# Interface mutations in a minibinder against a Sneathiella DUF2147 protein

The target is a DUF2147 domain-containing protein from Sneathiella.

Target sequence: MRMMAIAAFTLLMMTGTALADKWTGLYQNVDHLDGAIGTLSVVKLEDGSYRIVVTTDALNHCPGGGPGIVTATGREEGDRLIRENVKYKCGDGPFQEGKGGAYMLDTNGVLSTETIFGHTVYFHRVHP

Starting binder sequence: SEAERLEIIFIEMQERLKEYKAYFEKKEKEAKKAGPKKDKALAELKKLKKMAAKNMDAAVKKHEKALPKLSEEDKKVLNAMIKEIRELIAKLAQ

The predicted pose of the binder on its target:
């Protein structure tokens, strides 16, 4: 009785801390060149696609690197999360069409993507 | 120190500008082989190069604000690095 209860509790603890989905989460990047903070929110939707929102103090899509917002839908493809229907806005300006891309997630929960300028940025998981 | 922090940042800006140069040179070679889409592809790369240059210039200006508080010796070193960075930015924007 006691040994079976301990084993069941151990399994419950392990399953209770597992992510429902590996992509869903809140991630943060701090750009080492200017200290700009970017947050990335990924949420899995009921239809199996993802809602993606990035907010940053310095968006690459914006001339001069001002603050901006990116929205996208995500589609899982193999080991990548493909960005689709990308929109972005710079400051208080209107949303514009953006280019797609992909996210990769390593075993440590670090999410990465290539910028429109060809360098890699890393978002570290903040939650969960 | 603040001067040491800025030196590291400026070294990393030079490295990123070298990465941008290599990336855009590669993409330009590919675009020159694009056949009928060559002109459109090259025009898009030129736009991206100018955006990268403008964004890097804004980052340099942000950190340049910290220089007046530093010693004259440190300013001399850092201003030389900024001059080199601005030359790389100008070449990127071409």
């Amino acid at each position: 009785m006691r040994m079976m209860a301990i084993a069941a509790f151990t399994l419950l603890m392990m399953t209770g801390t597992a992510l429902a989905d590996k992509w869903t989460g809140l991630y943060q990047n701090v750009d080492h060149l200017d200290g700009a903070i970017g947050t990335l929110s990924v949420v899995k939707l009921e239809d199996g696609s993802y809602r993606i929102v990035v907010t940053t103090d310095a968006l690459n899509h914006c001339p001069g690197g001002g603050p901006g917002i990116v929205t996208a839908t995500g589609r899982e493809e193999g080991d990548r999360l493909i960005r689709e229907n990308v929109k972005y806005k710079c400051g208080d300006g209107p949303f514009q069409e953006g280019k797609g891309g992909a996210y990769m997630l390593d075993t440590n929960g670090v999410l990465s993507t290539e910028t429109i300028f060809g360098h890699t940025v890393y978002f570290h998981r903040v939650h969960p | 120190s603040e001067a040491e922090r800025l030196e590291i940042i400026f070294i990393e800006m030079q490295e990123r500008l070298k990465e941008y140069k290599a990336y855009f040179e590669k993409k330009e070679k590919e675009a020159k082989k694009a056949g009928p889409k060559k002109d459109k592809a090259l025009a898009e790369l030129k736009k991206l190069k100018k955006m990268a240059a403008k964004n890097m210039d804004a980052a340099v200006k942000k950190h340049e604000k910290a220089l007046p508080k530093l010693s004259e010796e440190d300013k001399k070193v850092l201003n030389a690095m900024i001059k080199e960075i601005r030359e790389l930015i100008a070449k990127l924007a071409q």

All structures and binding effects described here, however plausible, are computed rather than measured.

## The surface around target Phe117

The first mutation, F24W, enlarges a phenylalanine on binder helix 1 that rests against target Phe117. It is predicted to make the binder bind far worse than the starting design, which serves as the baseline. The mutant cannot be placed reliably on the target, possibly because the indole is too bulky for this site.

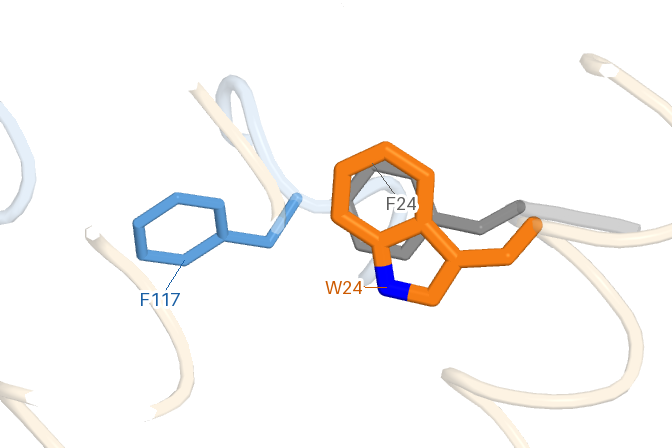
F24W is overlaid on the baseline pose, with the old side chain in gray, the new one in orange and target Phe117 in blue. Dashes in these pictures mark polar contacts in a single prediction; the description keeps to bonds found in a majority of the models.

Y20L replaces a helix 1 tyrosine that contacts target Phe117 and His119 and hydrogen-bonds to the latter. In silico, affinity falls steeply relative to the baseline. No dependable binding mode emerges, and leucine's lack of a hydrogen-bonding group is a likely cause.

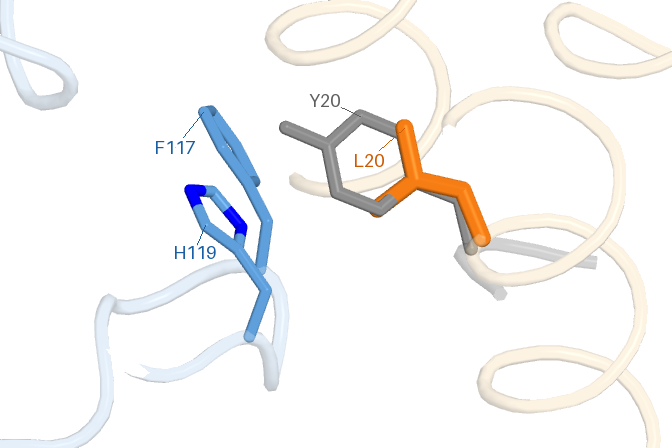
Y20L is shown with target Phe117 and His119.

On binder helix 2, A52M lengthens an alanine that lies against target Phe117. Our model suggests that this severely hinders recognition of the target. The complex is poorly defined, perhaps because methionine occupies space needed by the target's ring.

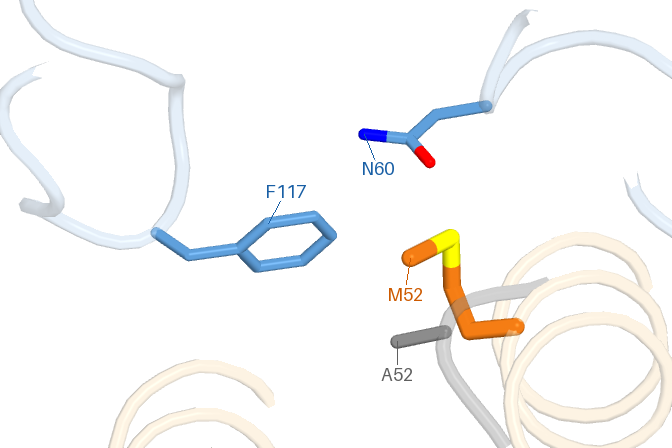
A52M is shown with target Asn60 and Phe117.

Y23Q removes a helix 1 ring that touches target Phe117 and Gly118. The mutant is predicted to bind about as well as the baseline and is not retained. Gln23 leaves Phe117 but stays against Gly118 and hydrogen-bonds to its backbone, while binder Glu19 and Leu48 gain contact with target His119 and Phe117, respectively. These gains may offset the lost aromatic packing.

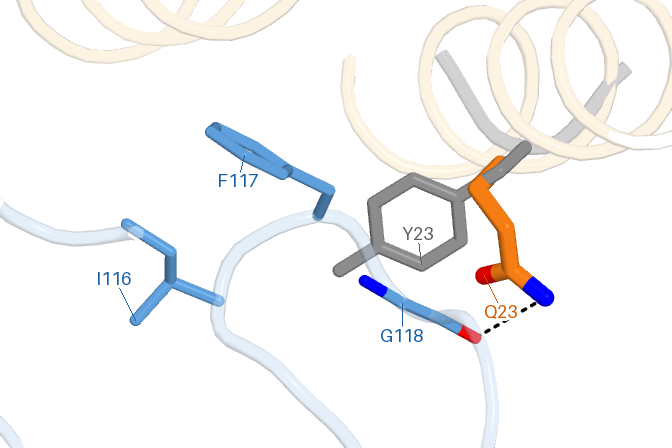
Y23Q is shown with target Ile116, Phe117 and Gly118.

A41E adds a negative charge at a helix 2 position that has no persistent target contact. Computed affinity is on par with the baseline, which stays unchanged. Glu41 does not engage the target either, probably because it lies too far away.

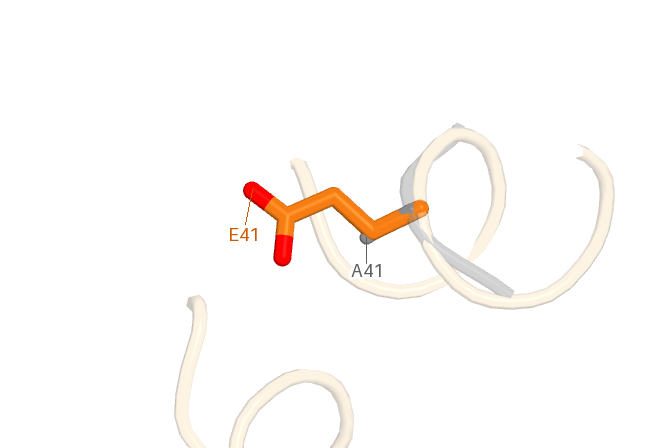
A41E is shown with no target residue near enough to draw.

Y20P substitutes proline for the tyrosine that meets target Phe117 and hydrogen-bonds to His119. The model suggests that this impairs recognition. It yields no trustworthy pose, but proline cannot supply that hydrogen bond and tends to distort helices, either of which could contribute.

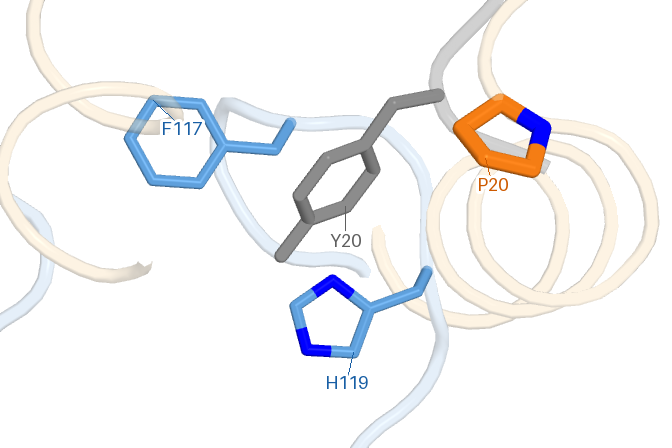
Y20P is overlaid on the baseline pose beside target Phe117 and His119.

A double mutant combines R16Q and A52V. In the baseline, Arg16 on helix 1 lies against target Leu33 and His119, and Ala52 against target Phe117. The pair is predicted to make binding far worse. The binder's placement becomes uncertain; lost arginine contacts or crowding by valine could be responsible, and this mutant does not separate them.

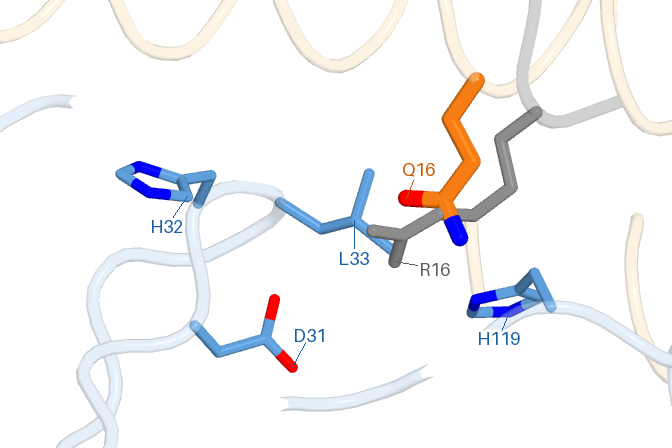
R16Q is shown with target Asp31, His32, Leu33 and His119.

F24L exchanges the binder phenylalanine beside target Phe117 for a smaller, aliphatic residue. In silico, affinity is comparable to the baseline, and the mutation is not kept. Leu24 makes no lasting target contact and binder Met56 loses target Leu33, but binder Leu48 and Asn55 now reach target Phe117. Together with F24W, this suggests that neighbours can compensate for a smaller residue more easily than they can accommodate a larger one.

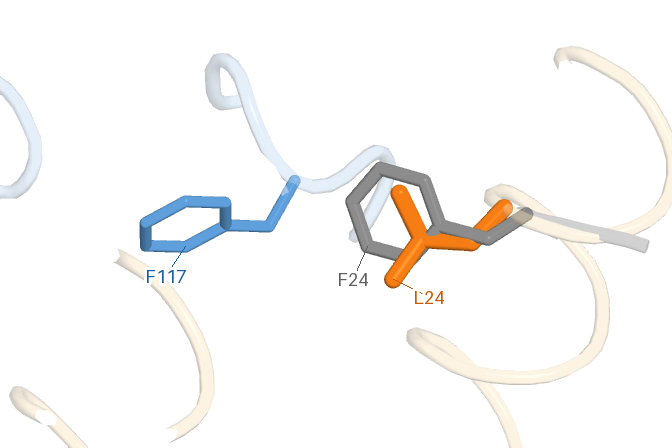
F24L is shown with target Phe117.

A52V alone places a branched side chain where alanine meets target Phe117. Our model indicates that recognition is greatly hindered. No well-defined complex results, consistent with crowding of the target's ring. Valine is thus sufficient to explain the double mutant's decline, and the effect of R16Q remains unknown.

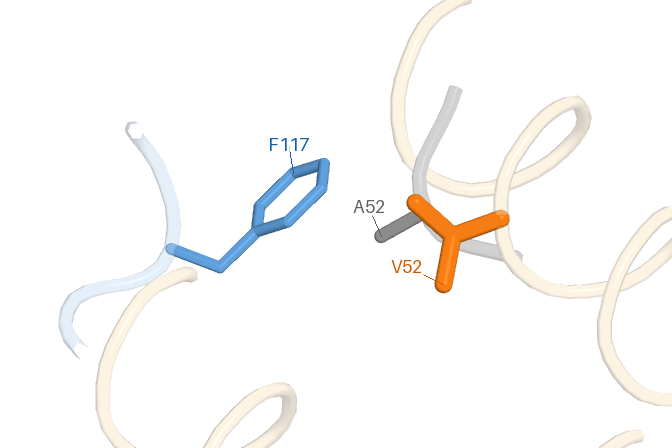
A52V is shown with target Phe117.

## Helix 1 between target Leu33 and Gly118

M13S and Y23H together replace a methionine touching target Leu33 and the tyrosine touching target Phe117 and Gly118. The pair is predicted to make the binder bind better, and this mutant becomes the baseline. Ser13 only grazes Leu33, whereas His23 preserves both of the tyrosine's contacts. A compact polar ring may suit this surface, but neither mutation is tested alone, so the gain cannot be assigned.

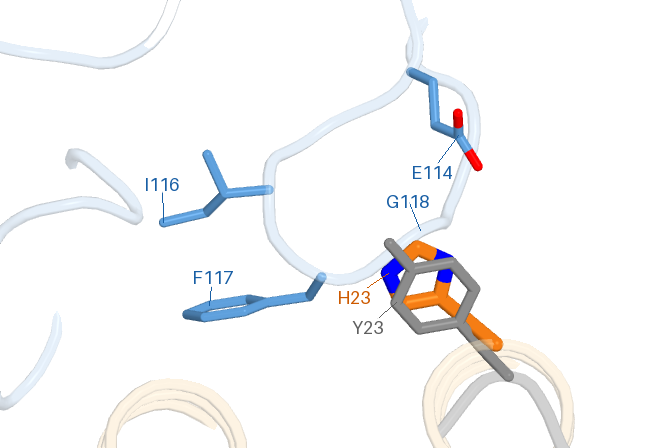
Y23H is shown with target Glu114, Ile116, Phe117 and Gly118.

## Helix 2 and the target loops

A58T alters a binder alanine that sits against target Gly64. Computed affinity roughly matches the baseline, so alanine stays. Thr58 makes only glancing contact with Gly64, suggesting that packing here contributes little.

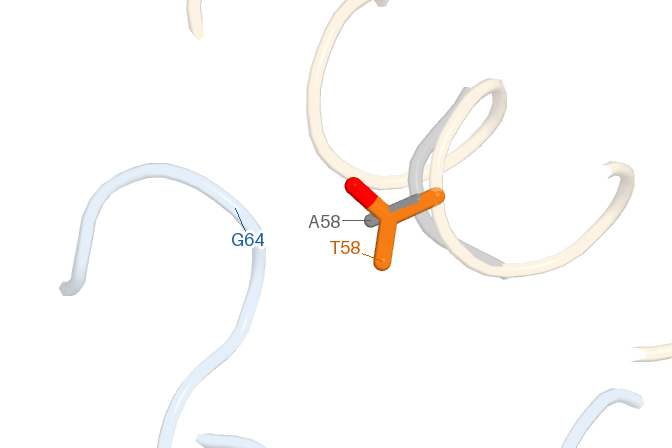
Binder mutation A58T is shown with target Gly64.

N55K replaces an asparagine that contacts target Gly64 and hydrogen-bonds to the backbone of target Asn60, Gly64 and Gly65. Our model suggests that the mutation enhances recognition, and it joins the baseline. Lys55 hydrogen-bonds to target Asn60 and the backbone of target Ala58. Meanwhile, binder Lys54 loses contact with target Pro63, as does binder Ala58 with target Gly64. Lysine's reach and charged amine may provide polar interactions that outweigh these losses.

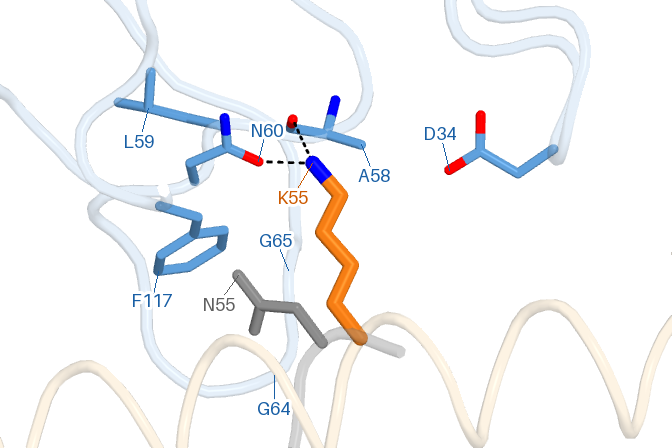
N55K is shown with target Asp34, Ala58, Leu59, Asn60, Gly64, Gly65 and Phe117.

K62E reverses the charge of a binder lysine that hydrogen-bonds to the backbone of target Asp34. The mutant is predicted to bind worse than the baseline. Glu62 has no sustained target contact, plausibly because its carboxylate cannot donate a hydrogen bond and is repelled by the aspartate.

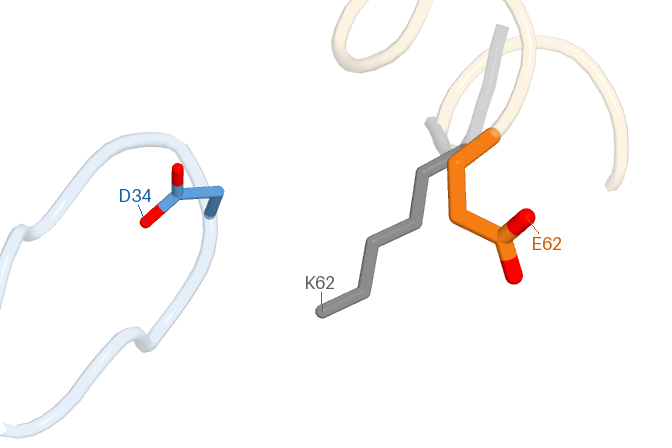
K62E is shown with target Asp34.

## The target segment from Ile116 to His119

Y20Q puts an amide in place of the tyrosine that lies against target Phe117 and His119 and hydrogen-bonds to the histidine. In silico, affinity improves over the baseline, and the mutation is carried forward. Gln20 keeps both contacts and the hydrogen bond. Alongside the leucine and proline mutants, this suggests that hydrogen bonding matters more here than aromaticity, although the contacts do not explain why glutamine surpasses tyrosine.

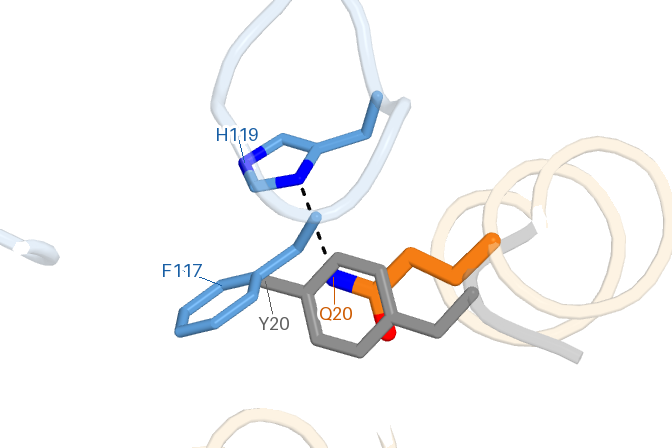
Y20Q is shown with target Phe117 and His119.

H23Q and L48E change both helices. Binder His23 rests on target Phe117 and Gly118, while binder Leu48 only brushes target Ile116 and Phe117. The model suggests that the pair strongly hinders recognition. Neither new residue holds a contact with the target. Because glutamine at position 23 is tolerated in the starting design, a carboxylate near the hydrophobic target residues is a plausible cause, but the baseline has since changed and neither mutation is isolated here.

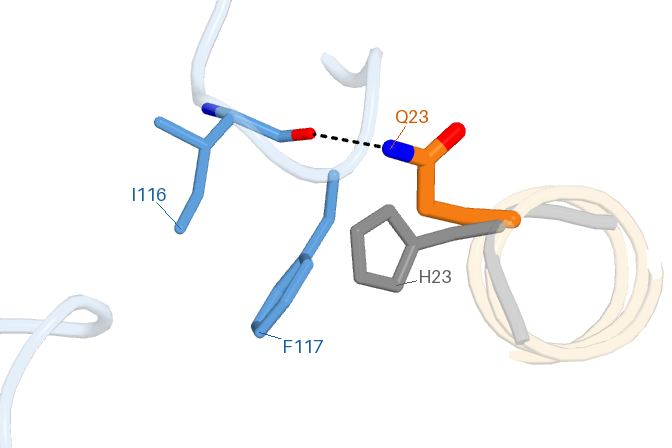
H23Q is shown with target Ile116 and Phe117, with the baseline binder overlaid on the mutant's pose.

A52L enlarges the helix 2 alanine facing target Phe117. It is predicted to weaken binding relative to the baseline. Leu52 still touches Phe117, but the binder shifts. Its Ser13 and Arg16 move against target His32, with Ser13 hydrogen-bonding to that residue's backbone. Arg16 loses its salt bridge to target Asp31 and its contact with target Leu33, and binder Gln20 parts from target Phe117. The extra bulk appears to fit only by displacing the binder.

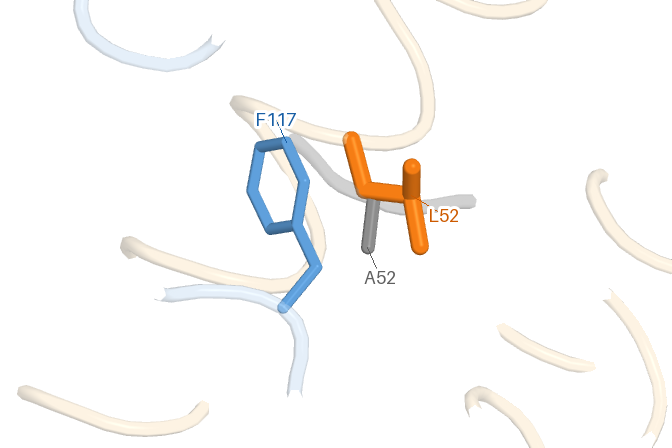
A52L is shown with target Phe117.

## The interface as a whole

The best design carries M13S, Y20Q, Y23H and N55K. It is predicted to bind far better than the starting design, with a confidently modelled interface.

Final binder sequence: SEAERLEIIFIESQERLKEQKAHFEKKEKEAKKAGPKKDKALAELKKLKKMAAKKMDAAVKKHEKALPKLSEEDKKVLNAMIKEIRELIAKLAQ

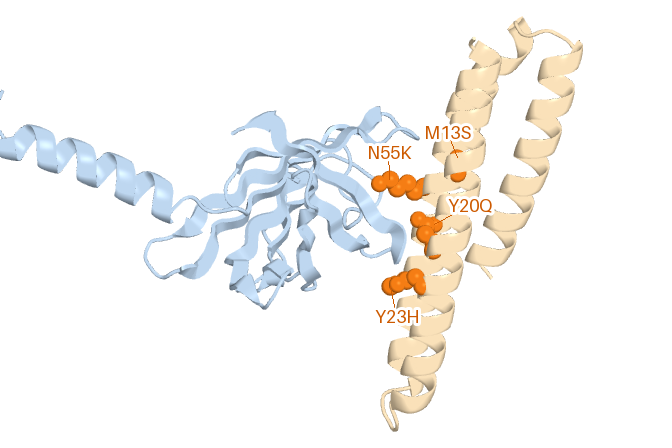
The final complex is shown with the target in pale blue, the binder in pale orange and the mutated side chains as orange spheres.

The predictions favor a binder that surrounds target Phe117, here with Gln20, His23, Phe24, Met51 and Ala52. Position 52 is best kept small, and position 20 appears to need a hydrogen-bonding partner for target His119, with glutamine preferred over tyrosine. Position 24 accepts phenylalanine or leucine, and histidine at 23 is favored in combination with serine at 13.

Around this center, lysine is preferred at binder position 55, where it hydrogen-bonds to target Asn60. Binder Arg16 forms a salt bridge with target Asp31 and lies against Leu33 and His119, binder Glu19 touches target His119 and hydrogen-bonds to Thr120, and binder Met56 and His63 engage target Leu33. None of these four binder residues is mutated alone, so their importance is inferred from the structure.

The predictions disfavor larger side chains at binder position 52, tryptophan at 24, leucine or proline at 20, glutamate in place of lysine at 62, and glutamine at 23 combined with glutamate at 48.